# Mutating a minibinder against a phage virion protein

The target was a virion structural protein from unclassified Caudoviricetes.

Target sequence: MAHKSLEEIIDICKRQGVAFEASADFSGAQEIAGGESSKVIFITGSKPVIFYSRRLSFSGVGVNAYIYRDPDYTGGSASIDINNANDINPQTELSSFISGATVTDDGILTRAPVYVYGNESIQGKGSVLEVIDDPQLMLPNSTYVFVLENRDTNNPQDIASIVQWCEPDKIPGLVLDENGAFSSYTGELLLY

Starting binder sequence: SEELEKKVRERLEEVKENAEENGLSKRQFSYDVADAYMQFAYKTNDEEDIELIQRVVREFIASQ

Co-folded model of the target and the binder:
Amino acid sequence: MAHKSLEEIIDICKRQGVAFEASADFSGAQEIAGGESSKVIFITGSKPVIFYSRRLSFSGVGVNAYIYRDPDYTGGSASIDINNANDINPQTELSSFISGATVTDDGILTRAPVYVYGNESIQGKGSVLEVIDDPQLMLPNSTYVFVLENRDTNNPQDIASIVQWCEPDKIPGLVLDENGAFSSYTGELLLY
Amino acid sequence: SEELEKKVRERLEEVKENAEENGLSKRQFSYDVADAYMQFAYKTNDEEDIELIQRVVREFIASQ
Repeated sequence: MAHKSLEEIIDICKRQGVAFEASADFSGAQEIAGGESSKVIFITGSKPVIFYSRRLSFSGVGVNAYIYRDPDYTGGSASIDINNANDINPQTELSSFISGATVTDDGILTRAPVYVYGNESIQGKGSVLEVIDDPQLMLPNSTYVFVLENRDTNNPQDIASIVQWCEPDKIPGLVLDENGAFSSYTGELLLY
Repeated sequence: SEELEKKVRERLEEVKENAEENGLSKRQFSYDVADAYMQFAYKTNDEEDIELIQRVVREFIASQ
């Protein structure tokens, strides 16, 4: 059995130069208005993606986080920089982001939303709350939208997000058949 | 445990229902099943839990 923990898989990806990080900051002039959401498009390349961490910070009562697949959108630009976790042998990411797009249909919700509640206290302007999502396997050659919804219907919030993912050639312990179906978990079900 | 098995089965049923409601392709469905497996199996090193998750997922796939 070729099972590995998430930590082992991430460590392997980092050593191979295929672990990446990106951030978005919706503060100041870019703050998220009351009752509004930010939407950032994420496009995967030819490899599967393991999305293994999302950290949120916010200034007010909280944020709801959603990940959808197959959105309808127009416009936007590739203004989000992607960093590599490996300074010695970095590989080029295959995924990309589009920010500032107009999303007319979010698509299909891929996971239960993450609801993050803040403190109503005015203490801690600049306070940071980290929320780590469960790992998510994303399809290659696919489009996702990351939605951050301001939980305050009346007041703006500064909201920032840091996301981490990897682009492995193989996912240990996971095999899909020619139709992309799981047929067995034995060594024959491994993607790699 | 019975609690873990129940959670895995419930998640797999949610994946199946979502695939049917949205007309997902076989490939999309398979990745969503693999994602459900990852959600449980890759967060633990407990061999008994891993074997349980693997069995439940295998049984689910065989029933499709």

Every structure and outcome here reflects a computed view of the interface, and none was measured in a lab.

1. The first mutant combined Asp35Leu and Ile61Val. The binder's Asp35, on helix 2, formed a salt bridge with target Arg111, lay against Gln136 and Leu137, and hydrogen bonded to the Leu137 backbone. Ile61, on helix 3, had no lasting contact. For this mutant, the predicted strength of binding shrank sharply, and the starting design remained the parent sequence. No reliable bound arrangement emerged, plausibly because leucine can neither pair with a charge nor accept a side-chain hydrogen bond, though Ile61Val may have contributed.

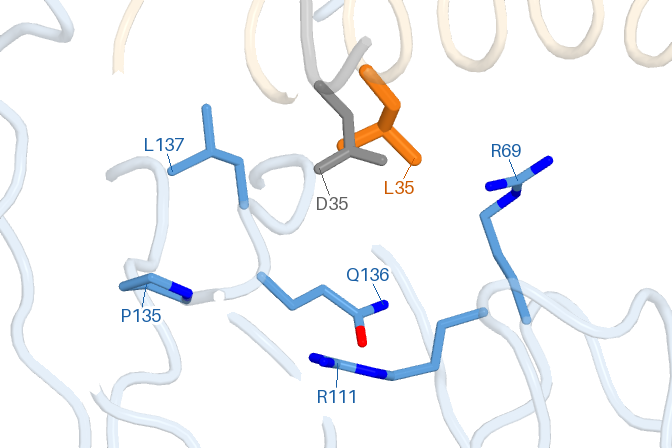
Asp35Leu near target Arg111, Gln136 and Leu137, with the old side chain gray, the new one orange and target residues blue. Only one of the repeated predictions is pictured each time, with dashes for its possible hydrogen bonds; the discussion ignores those that don't recur across predictions.

2. Next came Tyr42Leu and Val57Leu. Tyr42, on helix 2, touched target His3, Leu6, Ile9 and Ile171 and hydrogen bonded to the backbones of Leu6 and Pro172. Val57, on helix 3, rested on target Phe182. Compared with the parent sequence, the pair was predicted to reduce affinity and was dropped. Leu42 kept its contacts with target Leu6 and Ile9 but lost the others, while Leu57 met target Tyr185. Losing tyrosine's reach and hydroxyl group may explain the decline.

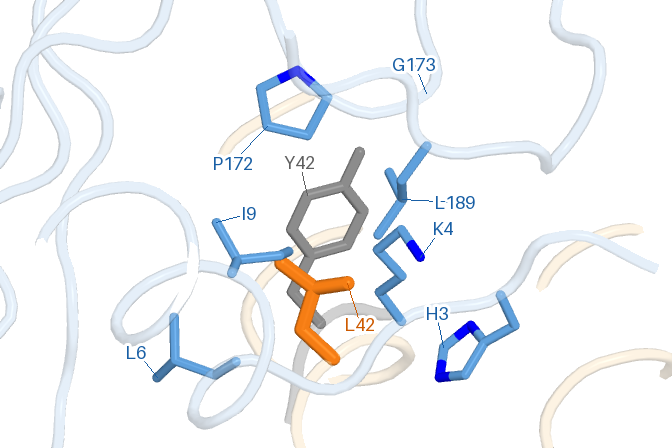
Tyr42Leu among target His3, Leu6, Ile9 and Pro172.

3. Asp32Ser and Gln54Ala replaced a helix 2 aspartate that formed a salt bridge with target Arg69 and a helix 3 glutamine with no regular partner. The mutant was predicted to bind less avidly than the parent sequence, which stayed in place. Ser32 held no contact, and Ala54 only grazed target Tyr185, Thr186 and Gly187. Binder Ser30 and Arg58 gained hydrogen bonds to the target backbone, but these apparently did not make up for the missing charge pair.

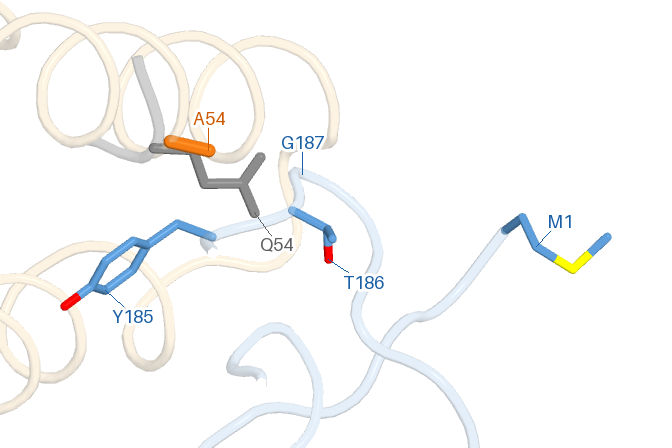
Gln54Ala beside target Tyr185, Thr186 and Gly187.

4. Arg11Tyr was paired with Ser30Phe. Arg11, on helix 1, sat near the like charge of target Arg111, and Ser30, on helix 2, brushed target Phe182. The mutant lost much of its predicted affinity and was discarded. It could not be placed on the target with confidence, so the cause was unclear, although either new ring might have crowded the interface.

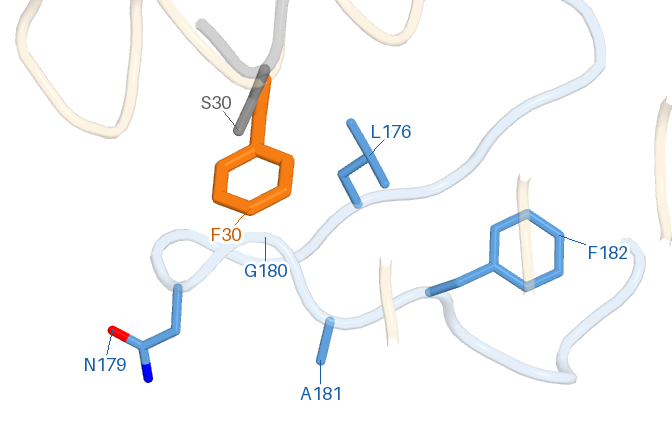
Ser30Phe near target Gly180, Ala181 and Phe182.

5. This mutant carried Ser30His, Asp35Asn, Tyr42Met and Val57Tyr. Binder Ser30 and Val57 lay by target Phe182, Asp35 paired with target Arg111, and Tyr42 reached target Leu6, Ile9 and Pro172. The changes seemed to hurt predicted binding badly and were not kept. No dependable complex was modelled. Neutralizing Asp35 and removing the Tyr42 ring were both plausible causes, but their effects could not be separated from those of the larger side chains at 30 and 57.

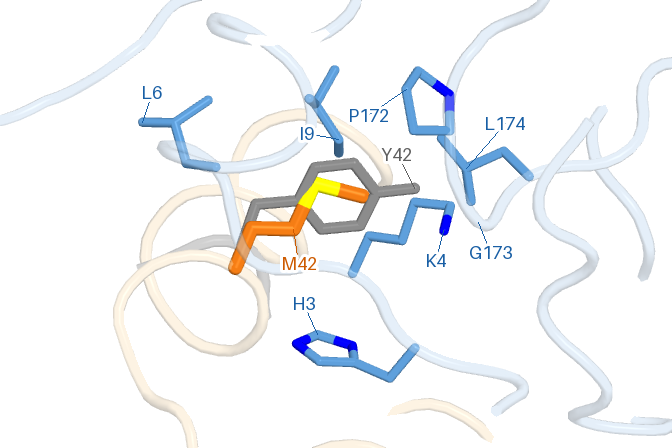
Tyr42Met among target Leu6, Ile9 and Pro172.

6. Tyr37Phe and Ala41Arg both fell on helix 2. Tyr37 lay against target Leu174, Phe182 and Tyr185, and the Ala41 backbone hydrogen bonded to target His3. For this mutant, computed binding weakened, so the parent sequence stood. Phe37 had no persistent contact, Arg41 bonded to the backbone of target Lys4, and neighboring Tyr42 lost its backbone bond to target Leu6. The pair may have shifted how this end of the helix was seated.

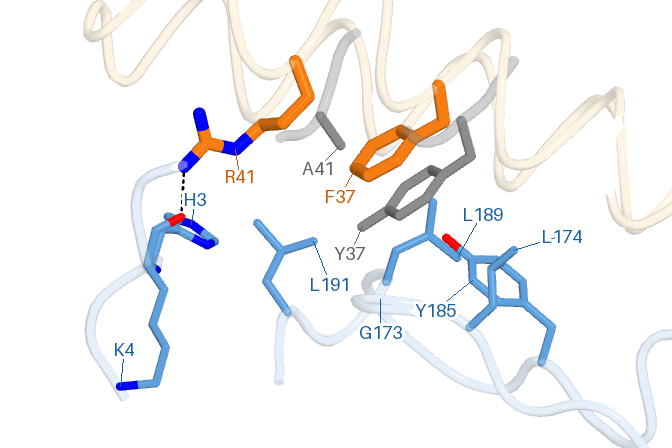
Tyr37Phe and Ala41Arg with target His3, Lys4, Leu174 and Tyr185.

7. Arg58Glu reversed the charge of a helix 3 residue that had no consistent target contact. Compared with the parent sequence, it was predicted to preserve affinity, and it was not adopted. Glu58 leaned on target Tyr185, while binder Tyr42 lost touch with target Ile171. Charge at position 58 appeared to matter little.

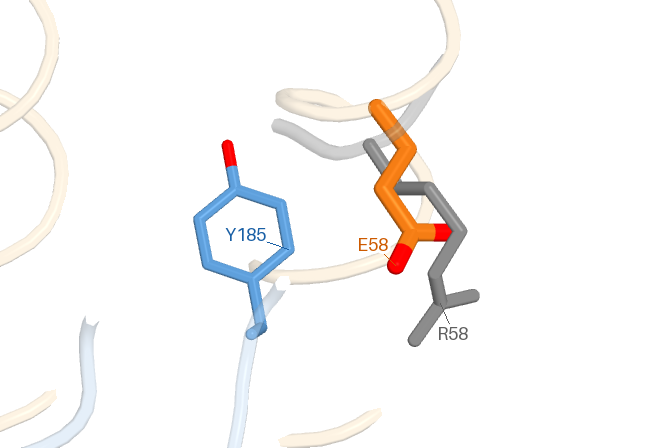
Arg58Glu beside target Tyr185.

8. Tyr31Asn came with Ile61Phe. Tyr31, on helix 2, spread across target Leu137, Leu139 and Pro140, whereas Ile61 had no settled partner. The mutant was expected to bind less avidly than the parent sequence and was set aside. Asn31 still touched target Leu139 and gained a hydrogen bond to the Leu137 backbone, while Phe61 found no steady contact. A small polar side chain was probably a poor substitute for a broad ring on this hydrophobic patch.

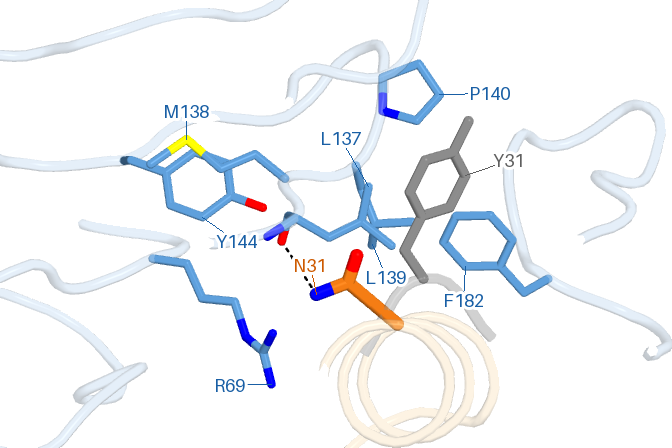
Tyr31Asn near target Leu137, Leu139 and Pro140.

9. Met38Thr shortened a helix 2 side chain that nestled against the target's Ile50, Pro135 and Leu137. The mutant gained predicted affinity and became the parent sequence. Thr38 itself only skimmed the target, but other contacts changed. Binder Tyr31 gained target Ile171, and Tyr42 traded its packing against target His3 and Ile171 for Pro135 and Pro172. The smaller residue may have given both tyrosines room to settle, a reminder to judge a side chain by its effect on its neighbors too.

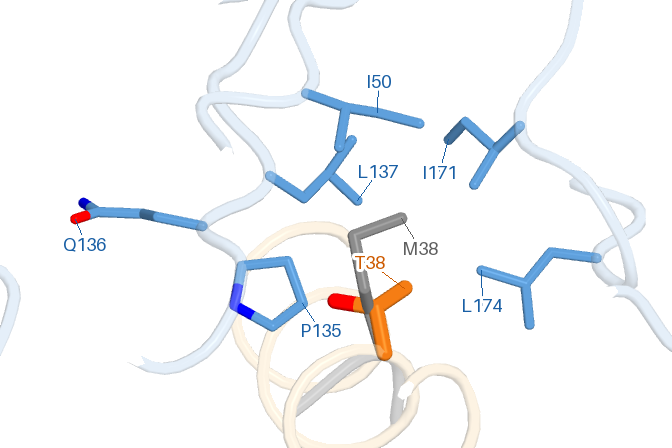
Met38Thr among target Ile50, Pro135, Leu137 and Ile171.

10. Leu24Trp and Ile50Thr followed. Leu24, in a binder loop, lightly touched target Arg69 and Ile108, and the binder's Ile50, on helix 3, rested against target His3. The changes seemed to hurt modelled binding severely and were rejected. With no trustworthy placement of the binder, the reason remained open. Tryptophan may have been too bulky for the loop, or threonine too small and polar for position 50.

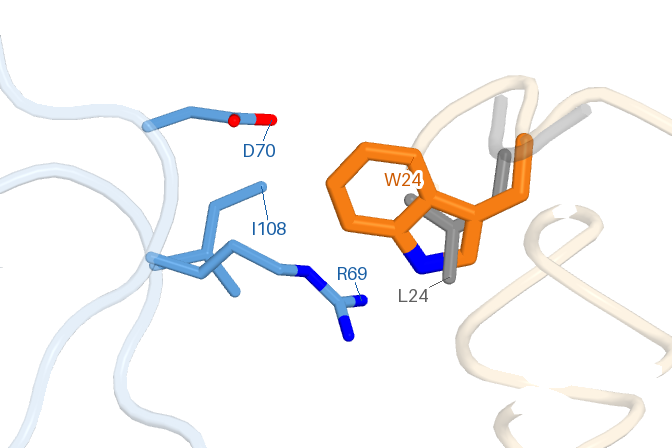
Leu24Trp near target Arg69, Asp70 and Ile108.

11. Glu2Asp, Asn18Ile and Asn22His on helix 1 were joined by Ile50Leu. Glu2 had no stable contact, Asn18 grazed target Ile108 and Leu109, Asn22 lay against target Ile108, and binder Ile50 met target His3. For this mutant, the predicted strength of binding grew, and all four mutations entered the parent sequence. The new residues had the same partners as the old, so contacts did not explain the gain. Replacing asparagines, which tend to be poor helix formers, might have steadied helix 1.

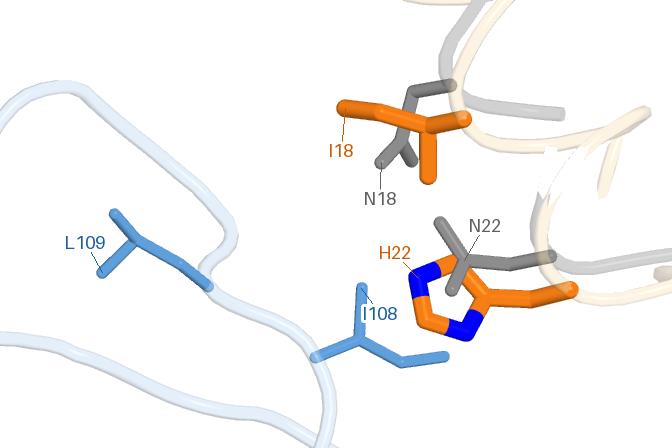
Asn18Ile and Asn22His beside target Ile108 and Leu109.

12. The next mutant combined Ile18Tyr, Leu50Gly, Val57Leu and Arg58Lys. Leu50 rested on target His3, while the others made glancing contacts: Ile18 with target Ile108 and Leu109, Val57 with target Phe182, and Arg58 with target Tyr185. The set was predicted to reduce affinity greatly relative to the parent sequence and was dropped. Tyr18 gained a hydrogen bond to the backbone of target Leu109 and Leu57 pressed on target Phe182, but Gly50 scarcely reached target His3 and Lys58 had no partner. Binder Arg11 and Gln39 also lost hydrogen bonds to target Thr110 and Asp134, respectively. Glycine may have loosened helix 3 enough to outweigh the local gains.

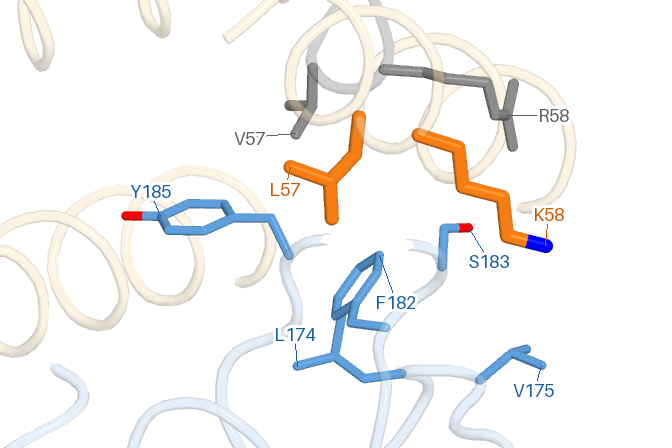
Val57Leu and Arg58Lys near target Phe182 and Tyr185.

13. Arg11Lys, Tyr37Trp, Gln39Ala and Arg58Ala were made together. Arg11 hydrogen bonded to the backbone of target Thr110, Tyr37 touched target Leu174, and Arg58 brushed target Tyr185. Gln39, on helix 2, lay against target Arg111 and hydrogen bonded to Asp134. The mutant lost a great deal of computed affinity and was not kept. No convincing complex emerged. Disturbed hydrogen bonds at 11 and 39, or extra bulk at 37, could have been responsible.

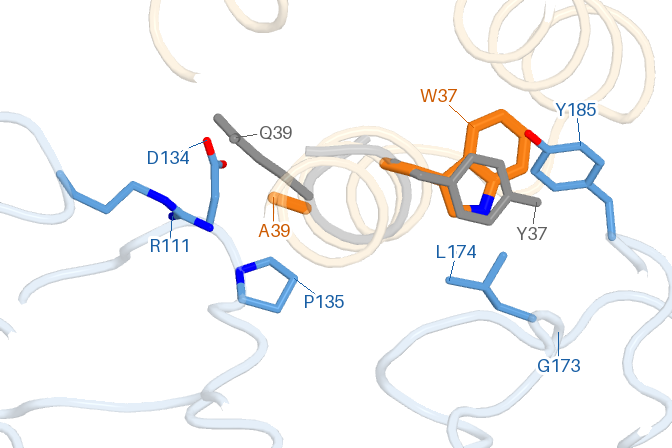
Gln39Ala and Tyr37Trp overlaid on the parent's pose, with target Arg111, Asp134 and Leu174.

14. Tyr42Thr was paired with Val57Pro. Tyr42 now sat among the target's Leu6, Ile9, Ile50, Pro135 and Pro172, while Val57 only just reached target Phe182. The changes seemed to do serious harm to predicted binding, leaving the parent sequence unchanged. The binder's position became uncertain. Threonine was probably too short to fill the tyrosine's pocket, and proline, which cannot donate a backbone hydrogen bond, may have disrupted helix 3.

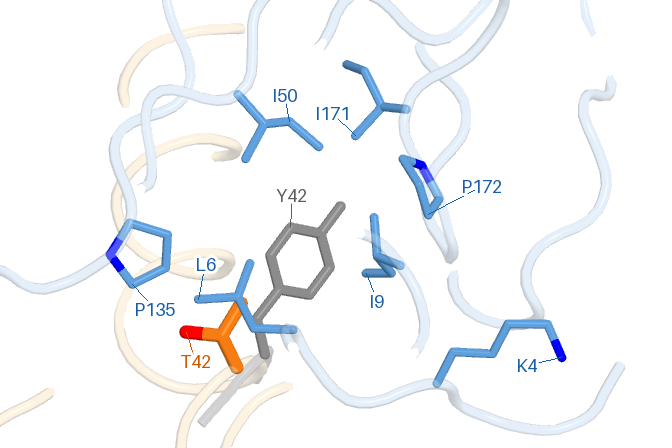
Tyr42Thr overlaid on the parent's pose, with target Leu6, Ile9, Pro135 and Pro172.

15. This mutant carried Leu24Val, Lys26Phe, Ser30Asp and Gln54Ser. Ser30 touched target Gly180 and hydrogen bonded to its backbone. Leu24 skimmed target Arg69 and Ile108, Lys26 on helix 2 grazed target Asn179, and Gln54 had no lasting contact. The mutant was predicted to bind far less avidly than the parent sequence and was discarded. It gave no reliable structure to inspect. One possibility was that aspartate could not replace serine as a hydrogen bond donor.

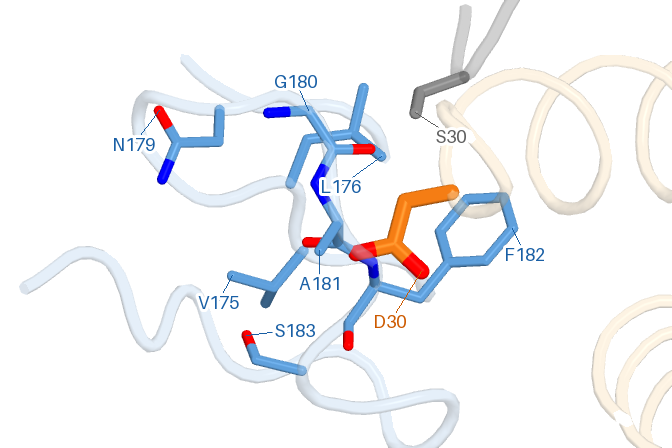
Ser30Asp overlaid on the parent's pose, with target Asn179, Gly180 and Phe182.

16. Lys6Arg, on helix 1, and Ser25Thr, in the following loop, changed residues that had no regular contact with the target. For this mutant, modelled binding strengthened, and it became the parent sequence. Neither new residue engaged the target, but binder Lys43 gained a hydrogen bond to the backbone of target Asp133. The benefit was presumably indirect, and the contacts did not show which mutation supplied it.

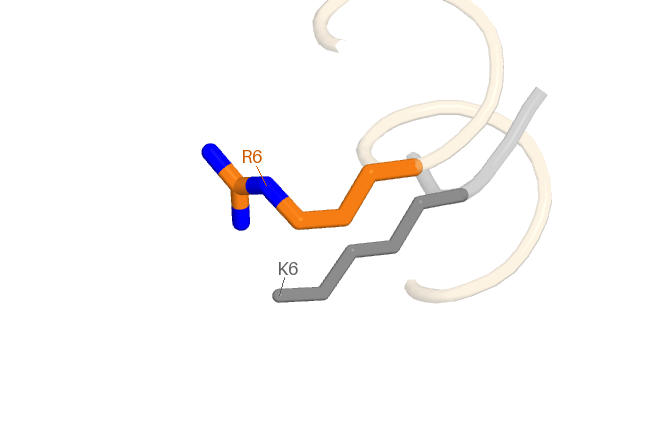
Lys6Arg, with no target residue close enough to be drawn.

17. Ser30Lys lengthened a helix 2 side chain that now lightly touched target Gly180, Ala181 and Phe182. Compared with the parent sequence, it was predicted to reduce affinity and was not retained. Lys30 lay against target Ala181 and Phe182, but neighboring Tyr31 lost its contact with target Leu176. The longer side chain may have made room for itself at the tyrosine's expense.

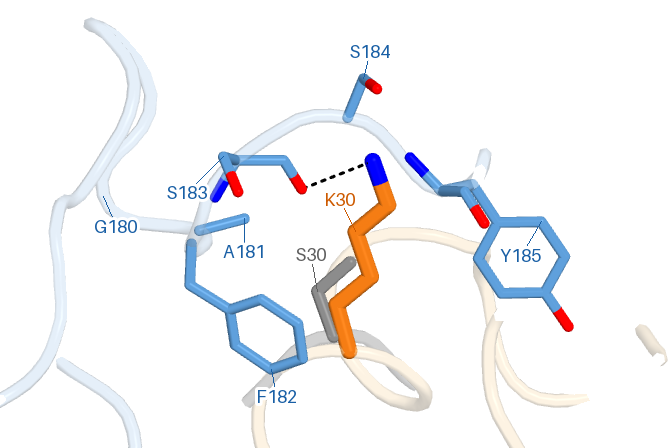
Ser30Lys beside target Gly180, Ala181 and Phe182.

The best design overall was mutant 16, which carried Glu2Asp, Lys6Arg, Asn18Ile, Asn22His, Ser25Thr, Met38Thr and Ile50Leu. Its interface was modelled with confidence, and its predicted binding was far better than that of the starting design.

Final binder sequence: SDELERKVRERLEEVKEIAEEHGLTKRQFSYDVADAYTQFAYKTNDEEDLELIQRVVREFIASQ

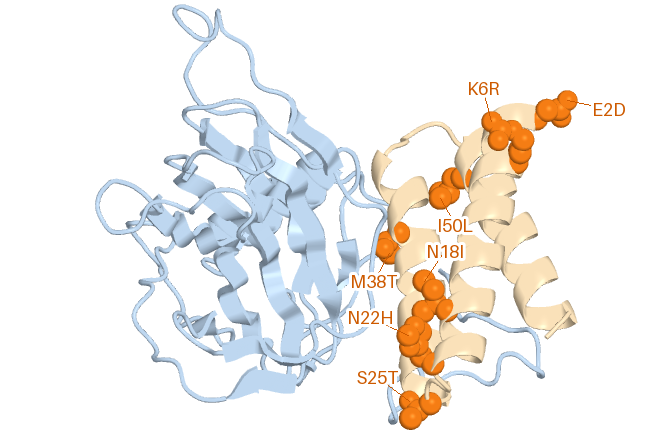
The final complex, with the target pale blue, the binder pale orange and side chains that differ from the start as orange spheres.

The predictions favored an interface carried by binder helix 2, with tyrosines on the target's hydrophobic patches. Tyr31 covered target Leu137, Leu139, Pro140, Ile171 and Leu176, while Tyr42 fitted among target Leu6, Ile9, Ile50, Pro135 and Pro172. They also favored matched charges, with binder Asp32, Asp35 and Lys43 facing target Arg69, Arg111 and Asp134, respectively. Binder Arg11 and Gln39 added hydrogen bonds. On the flanking helices, His22 met target Ile108, and the hydrophobic Leu50 and Ile61 met target His3 and Phe182.

Small side chains were favored at binder positions 30 and 38, where single mutations gave the clearest evidence: serine fared better than lysine at 30, and threonine better than methionine at 38. Position 58 tolerated either charge. The predictions argued against replacing the tyrosines at 31, 37 and 42, neutralizing Asp32 or Asp35, or putting glycine or proline into helix 3, although each of those warnings came from mutants with several changes at once.